A glutamate on one of the target's helices is the most distinctive residue of this site: it makes hydrogen bonds with both the backbone and a side chain of the starting nanobody's CDR2. The target is a RidA family protein from Alphaproteobacteria. All structures and outcomes here are computed, and none has been checked by experiment.

Target: MTVHLSPYARNNEVVFTSGQGGFNEQGLIQGDIAEQTVRTLRCIEKLLAESDLTLADVGKTTVWLARAEDFAAFNSAYADVFGNHKPARTTVVSGLVVAGGLVEIEAIAWKHAVADAGTSKHG

Starting nanobody: QVQLQESGGGLEQPGGSLRLSCATSGVSELGLAVGWYRQAPGKQRELVATFRLATRKEYADFVEGRFTISRDNAKNTVYLQMNGLRPEDTAVYYCHAREYDSEDYKFENYWGQGTQVTVSS

Predicted complex (target, then binder):
């Protein structure tokens, strides 16, 4: 099926990803909410890398969960991936289009100012 | 199964440098982190530096820019370059990996056997 979207769009230094799901290497969504969350964030990481960004550059996520009871397990996996970096986040319950999907995430990311305008250590 | 083996520890003077190596095997696509923790005598194990997923590096605040984590994927090896060593860096340093085990529905931590770093006072 062909869909009318780009995996991400870039406006100067800001990258907007399309919503990503927990697709595995076979193009299927399988596994529980924790597995799907990890896979979804790996997809976002790969898309951001095409613009030389990492998950540390994510400023905002929007998260759609298929079921409210998955929130705690989703949140644990999400926190494990982001570590000490805490983007702004919206999390809601909604129907998802792809069969078997438990989570969908989109991200907005951008690079810091260069070293002489800001002082960040390599991360 | 994940296996981790550290090397490169030793005795050093304050201000000196060491490079730790961790040979990794068995890490899967559900791996969340690979990096370094340390444990001084009588203290709890604490994070030093880790990769989260493929590229994000996270450091503990006490590192203060002195240590750098890196990796060589061709050698399946993760490194910790330790510069500006201080006596309080004295500890056993452990390689660590964290993975989601989809068969047991839980997160697992894997540890190497540790390598001693001693910085004279």
């Amino acid at each position: 099926m062909t869909v009318h979207l780009s995996p991400y769009a870039r406006n100067n230094e800001v990258v907007f990803t399309s919503g990503q799901g927990g697709f595995n290497e076979q193009g299927l969504i399988q596994g529980d909410i924790a597995e799907q969350t990890v896979r979804t964030l790996r997809c976002i990481e790969k898309l951001l890398a095409e613009s030389d960004l990492t998950l540390a550059d994510v400023g905002k996520t929007t998260v759609w969960l298929a079921r409210a009871e998955d929130f705690a397990a989703f949140n644990s996996a999400y926190a494990d991936v982001f570590g000490n970096h805490k983007p702004a986040r919206t999390t809601v319950v909604s129907g998802l289009v792809v069969a078997g999907g438990l989570v969908e995430i989109e991200a907005i990311a951008w690079k810091h100012a260069v070293a002489d305008a800001g002082t960040s250590k390599h991360g | 199964q994940v296996q981790l083996q550290e090397s490169g520890g030793g005795l050093e003077q304050p201000g000196g440098s060491l490079r730790l190596s961790c040979a990794t095997s068995g890490v899967s696509e559900l791996g969340l982190a690979v990096g370094w923790y340390r444990q001084a005598p009588g203290k709890q194990r604490e994070l030093v530096a880790t990769f989260r997923l493929a590229t994000r590096k996270e450091y503990a605040d006490f590192v203060e820019g002195r240590f750098t984590i890196s990796r060589d994927n061709a050698k399946n090896t993760v490194y910790l370059q330790m510069n500006g060593l201080r006596p309080e860096d004295t500890a056993v340093y452990y390689c660590h990996a964290r993975e989601y085990d989809s068969e047991d529905y839980k997160f697992e931590n894997y540890w190497g056997q540790g390598t001693q770093v001693t910085v004279s006072s």

Numbering runs sequentially along each chain, without an antibody scheme. That glutamate is target E45, beside a hydrophobic patch formed by V38, L41 and V81. Substitutions are always in the binder, and each variant is made from and compared with the template, the best design so far.

## E29D, L53A and A54P

How do E29D, L53A and A54P together affect the bound state? It is predicted to be greatly destabilised, and no reliable pose emerges. In the template, binder E29 hydrogen-bonds to target R42 through its backbone, L53 rests against target L41, R42, E45 and V81, and the backbone of A54 bonds to E45. Alanine removes most of the leucine's bulk and proline has no amide hydrogen to donate. Either could be costly, but this variant cannot separate the three changes.

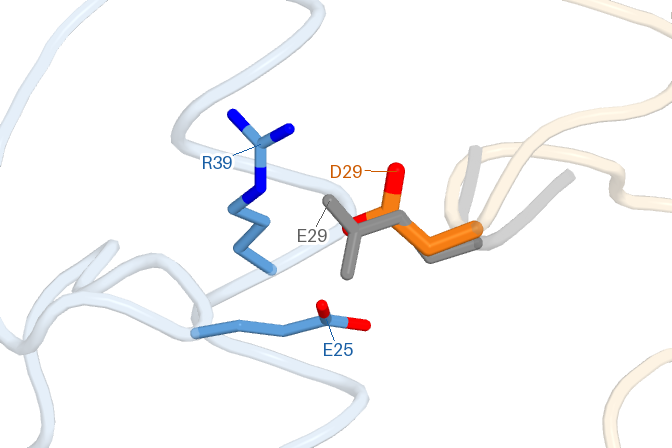
E29D near target E25 and R39, with the old side chain gray, the new one orange and target residues blue. The close-ups each come from a single predicted structure, whose polar contacts are dashed; the text follows the consensus of the predictions, so the two can differ.

## L32N, L53F and Y100W

Is a variant with L32N, L53F and Y100W worth synthesizing for tighter binding? No, it is predicted to bind far worse, again without a dependable pose. Binder L32 in CDR1 lies against target V38 and D80, while Y100 in CDR3 contacts target D32, A34 and E35. Asparagine makes the first position polar, and the larger rings at 53 and 100 may crowd their surroundings. No single cause is isolated.

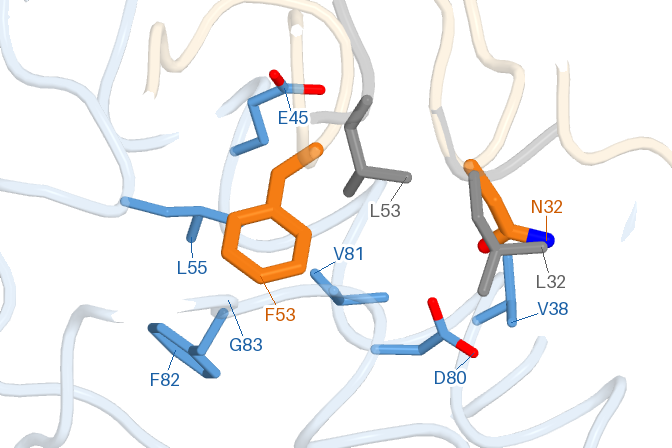
L53F and L32N, laid onto the earlier pose, with target V38, E45, L55, D80 and V81.

## A54V

Is A54V tolerated without loss of affinity? Yes, and predicted affinity even improves, making this the template. Valine keeps the backbone bond to target E45 and reaches target R42, while binder T55 settles against E45. The added packing plausibly outweighs the loss of binder G31's backbone bond to R42.

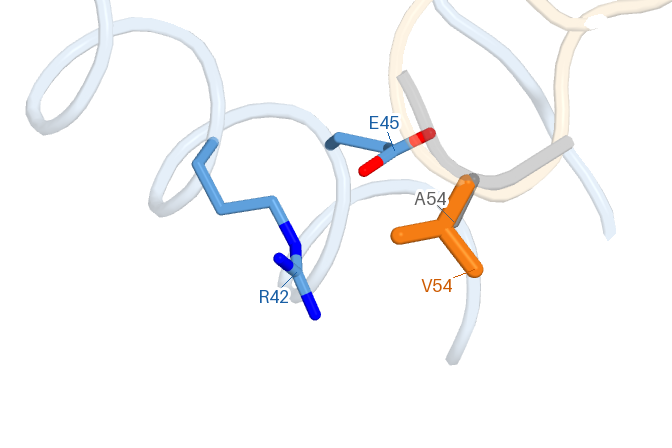
A54V beside target R42 and E45.

## E29D, L32I and Y105H

Are E29D, L32I and Y105H likely to make the binder stickier? Yes, the prediction improves, and all three carry forward. Shortening binder 29 moves its salt bridge from target R42 to R39, though it stays near the like-charged E25. Isoleucine keeps the leucine's contacts with target V38, D80 and V81. In CDR3, histidine hydrogen-bonds to target D32, where tyrosine only rested against it. Binder L30 and F107 also gain contact with target V38, while R52 loses a salt bridge to target D80. The credit belongs to the set.

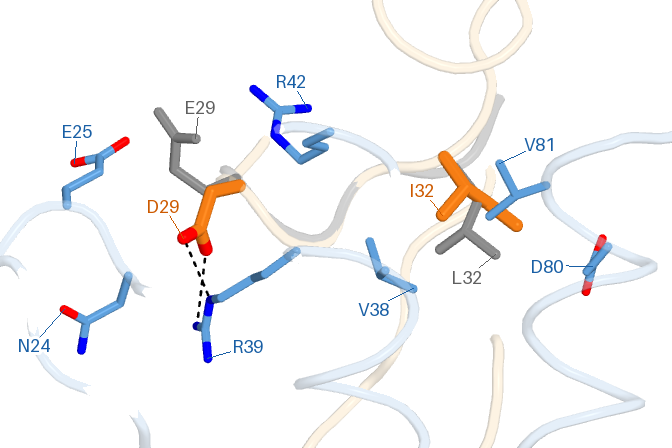
E29D and L32I with target E25, V38, R39, R42, D80 and V81.

## R56L

Should R56L be considered a downgrade? No, it is a predicted lateral move, and the template stays. The CDR2 arginine hydrogen-bonds to target N84 and the backbone of F82. Leucine gives up both bonds and lies against target L55 and A56, while binder E58 gains a bond to N84. These exchanges seem to cancel.

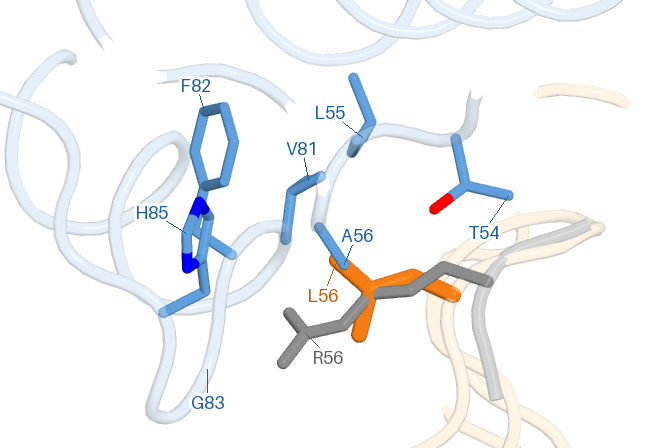
R56L near target T54, L55, A56 and F82.

## R56M

Is R56M harmful or helpful to the complex? Helpful, by prediction, and it becomes the template. Methionine also trades the arginine's hydrogen bonds for contact with target L55 and A56, and binder E58 again bonds to target N84. Unlike leucine, it also reaches target H85, so its longer, flexible chain may be what makes the trade pay.

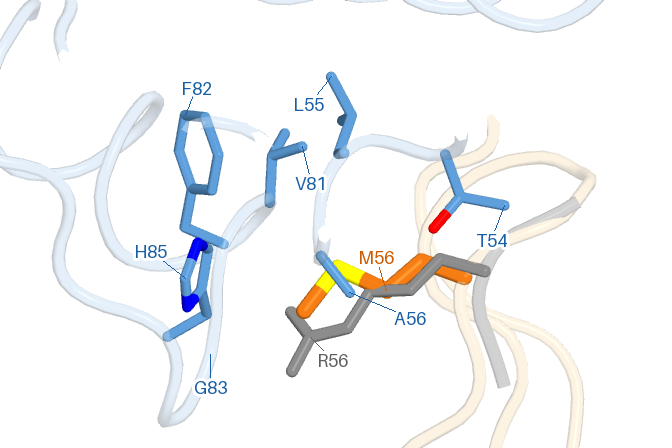
R56M near target L55, A56, F82 and H85.

## L53D

What does L53D do to the bound state? It is predicted to be strongly destabilised. The leucine fits among target L41, R42, E45, L55 and V81. Aspartate retains only E45, whose negative charge it shares. Lost hydrophobic packing and charge repulsion probably combine.

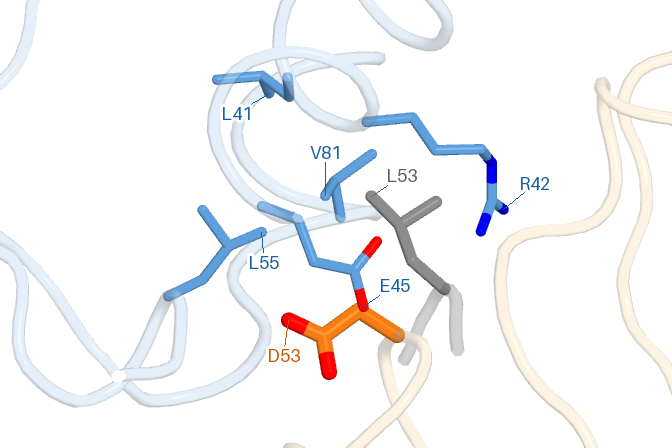
L53D among target L41, R42, E45, L55 and V81.

## R52Y

Is R52Y worth making if the goal is tighter binding? No, its predicted binding is far worse. This CDR2 arginine hydrogen-bonds to the backbone of target D80 and touches G83. Tyrosine keeps only the G83 contact, and binder E58 loses its bond to the backbone of target N84. A rigid ring apparently cannot replace the arginine's long reach and hydrogen-bond donors.

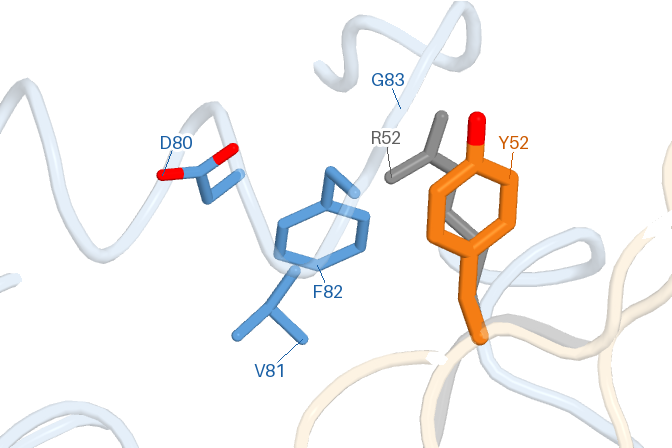
R52Y beside target D80, V81, F82 and G83.

## D104E

Does the binder tolerate D104E? Yes, with predicted affinity about unchanged, so the template stays. Neither acid at this CDR3 position makes lasting contact with the target, which probably explains the indifference.

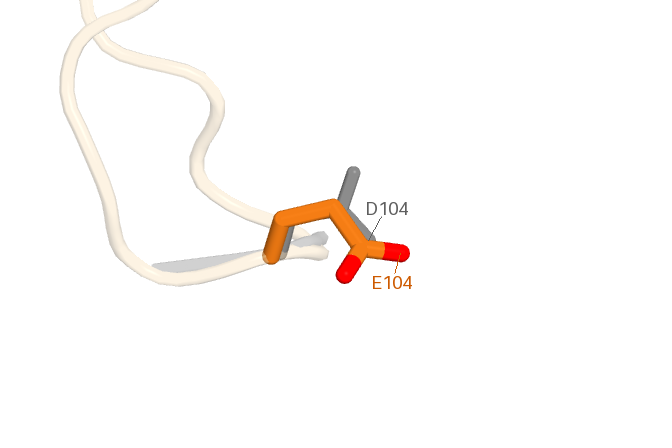
D104E, with no target residue close enough to draw.

## I32V

Is I32V likely to make the binder stickier? No, the prediction is about the same, and isoleucine stays. Valine loses contact with target D80 but keeps V38 and V81, suggesting that these hydrophobic partners matter more.

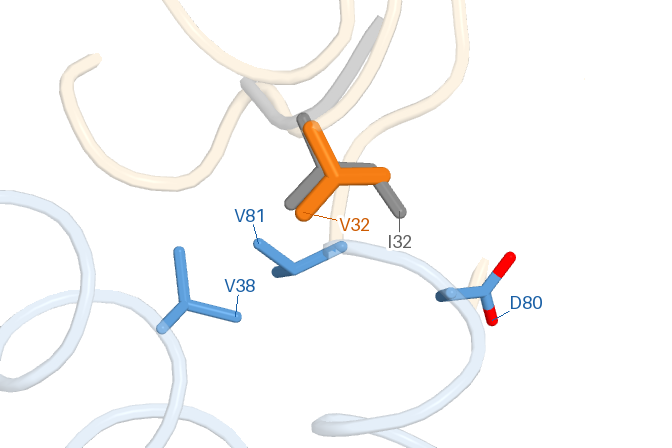
I32V against target V38, D80 and V81.

## L53M, Y100M and S102K

Is the variant with L53M, Y100M and S102K a downgrade? Yes, a predicted downgrade. Methionine at 53 gains target V38 but leaves L41 and E45. At 100, methionine keeps only target E35, losing A34 and the tyrosine's hydrogen bond to D32. Serine 102 only grazes target E35, and lysine finds no stable partner. Either methionine could account for the decline.

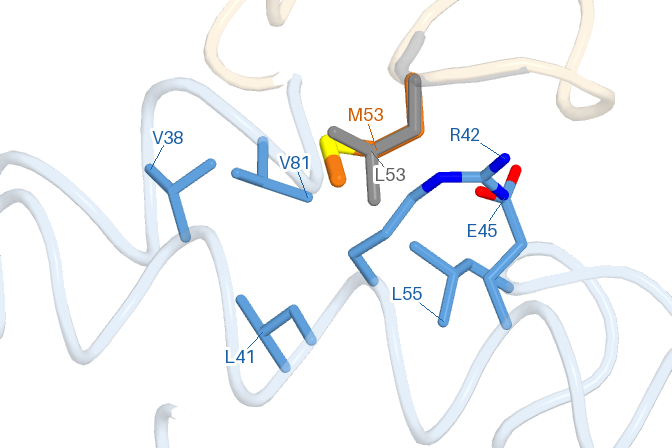
L53M among target V38, L41, R42, E45, L55 and V81.

## L30W

Does L30W help or harm the complex? It is predicted to harm it. Both side chains at this CDR1 position touch target E35, V38 and R39, but the neighbours shift. Binder Y100 leaves target D32 and bonds to E35, while binder D29 switches from target R39 to R42. The bulky indole seems to disturb nearby contacts without finding new partners.

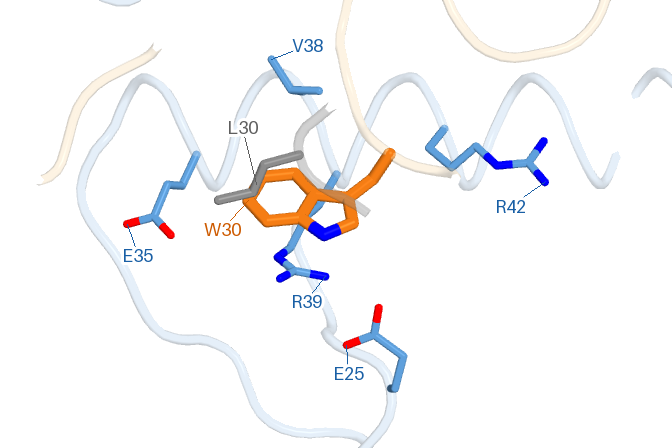
L30W beside target E35, V38, R39 and R42.

## R98K

How does R98K affect the bound state? It is essentially unaltered in the prediction, and arginine stays. Lysine packs less against target D80 but preserves the salt bridge, so positive charge appears to be what this CDR3 position contributes.

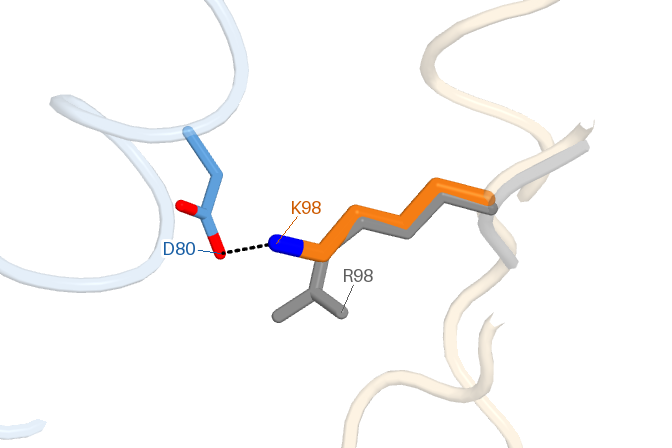
R98K facing target D80.

## D29R, Y100F and S102G

Is a variant with D29R, Y100F and S102G worth synthesizing? No, it is expected to bind worse. Arginine at 29 gives up the salt bridge to target R39 and merely brushes E25. Phenylalanine lacks the hydroxyl to bond with target D32 and keeps only E35, while binder H105 also loses its D32 bond. Glycine makes no lasting contact. The lost polar interactions are a plausible cause, though no substitution is tested alone.

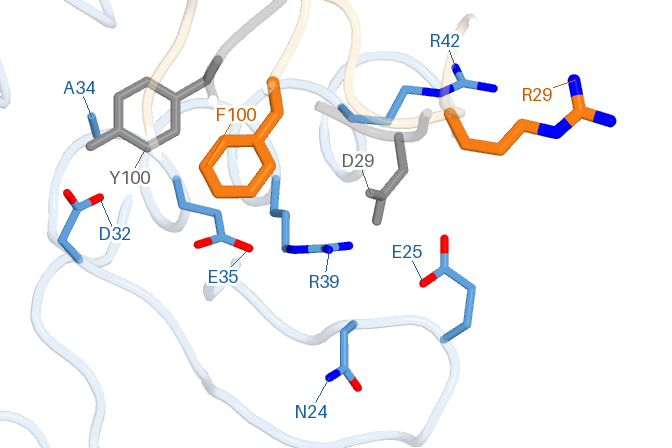
D29R and Y100F with target E25, D32, A34, E35 and R39.

## E58F

Is E58F tolerated without loss of affinity? No, predicted affinity falls. The CDR2 glutamate hydrogen-bonds to both the backbone and side chain of target N84. Phenylalanine can make neither bond and only skims target F82, N84 and H85, while binder M56 loses H85. This loop seems to need a polar partner here.

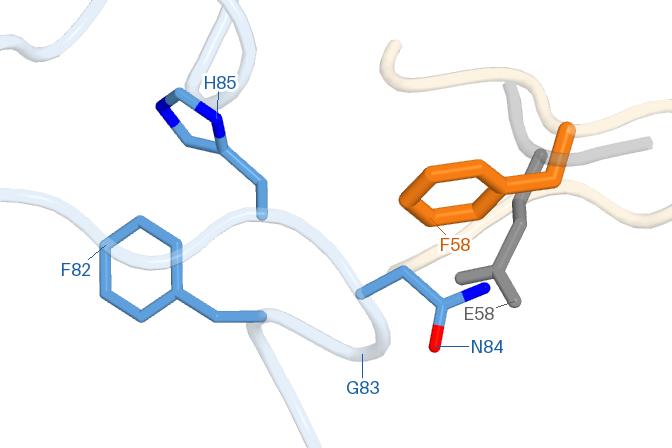
E58F near target F82, G83, N84 and H85.

## F107Y

Is F107Y likely to make the binder stickier? No, predicted binding is about unchanged, and phenylalanine stays. The CDR3 ring still rests on target A77 and adds a hydrogen bond to its backbone, but loses target V38. The gain and loss may offset each other.

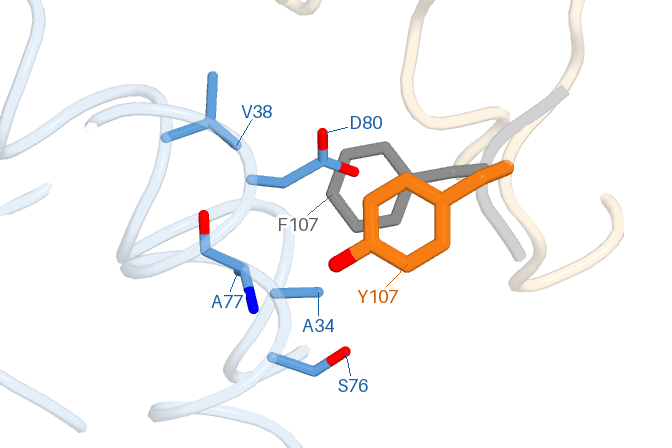
F107Y near target V38, A77 and D80.

## V54I

Should V54I count as a downgrade? No, it is predicted to be a lateral move, and valine stays. Isoleucine keeps the backbone bond to target E45 and adds contact with that residue, with no evident benefit.

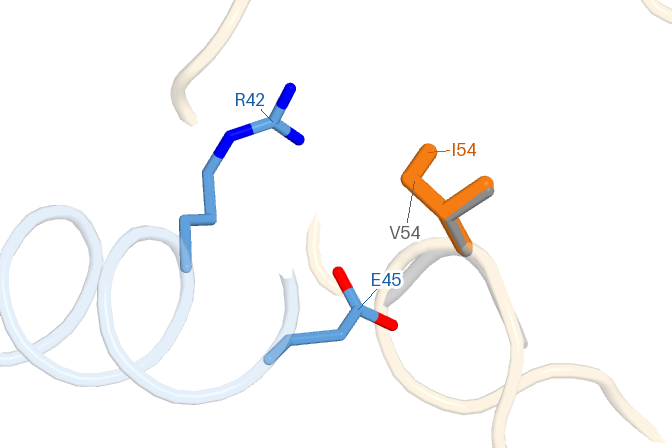
V54I beside target R42 and E45.

## The resulting design

The best design is the template established by R56M. It carries E29D, L32I, A54V, R56M and Y105H, has a confidently modelled interface, and is predicted to bind far better than the start.

Final nanobody: QVQLQESGGGLEQPGGSLRLSCATSGVSDLGIAVGWYRQAPGKQRELVATFRLVTMKEYADFVEGRFTISRDNAKNTVYLQMNGLRPEDTAVYYCHAREYDSEDHKFENYWGQGTQVTVSS

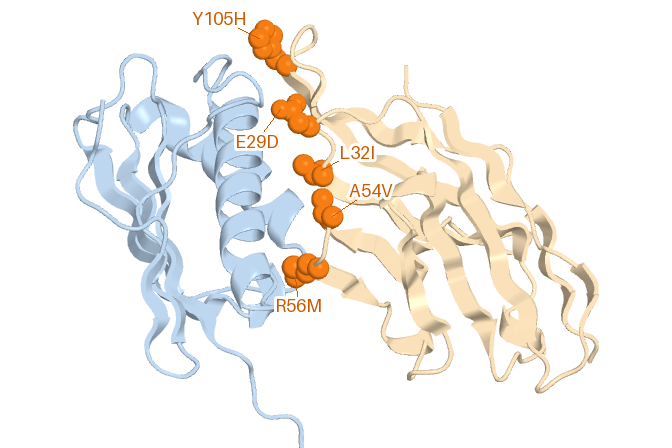
The final complex, with the target pale blue, the binder pale orange and side chains that differ from the start as orange spheres.

## What the target wants

The predictions favor a compact hydrophobic centre: leucine at binder 53 among target L41, L55 and V81, leucine at 30 against target V38, and isoleucine or valine at 32. Binder 54 suits valine or isoleucine, with its backbone and T55 bonding to target E45. At binder 56, methionine does better than arginine or leucine, and at 107 either phenylalanine or tyrosine serves.

Around this centre they favor matched polar partners: binder R52 for the backbone of target D80, arginine or lysine at 98 for its charge, and binder E58 for target N84. Binder D29 facing target R39, and binder Y100 and H105 facing target D32, also fit, although their support comes only from combined substitutions.

The predictions argue against an acid at binder 53, tryptophan at 30, and aromatic rings in place of R52 or E58. Variants containing proline at 54 or a replacement for Y100 also fare worse, though other substitutions may share the blame.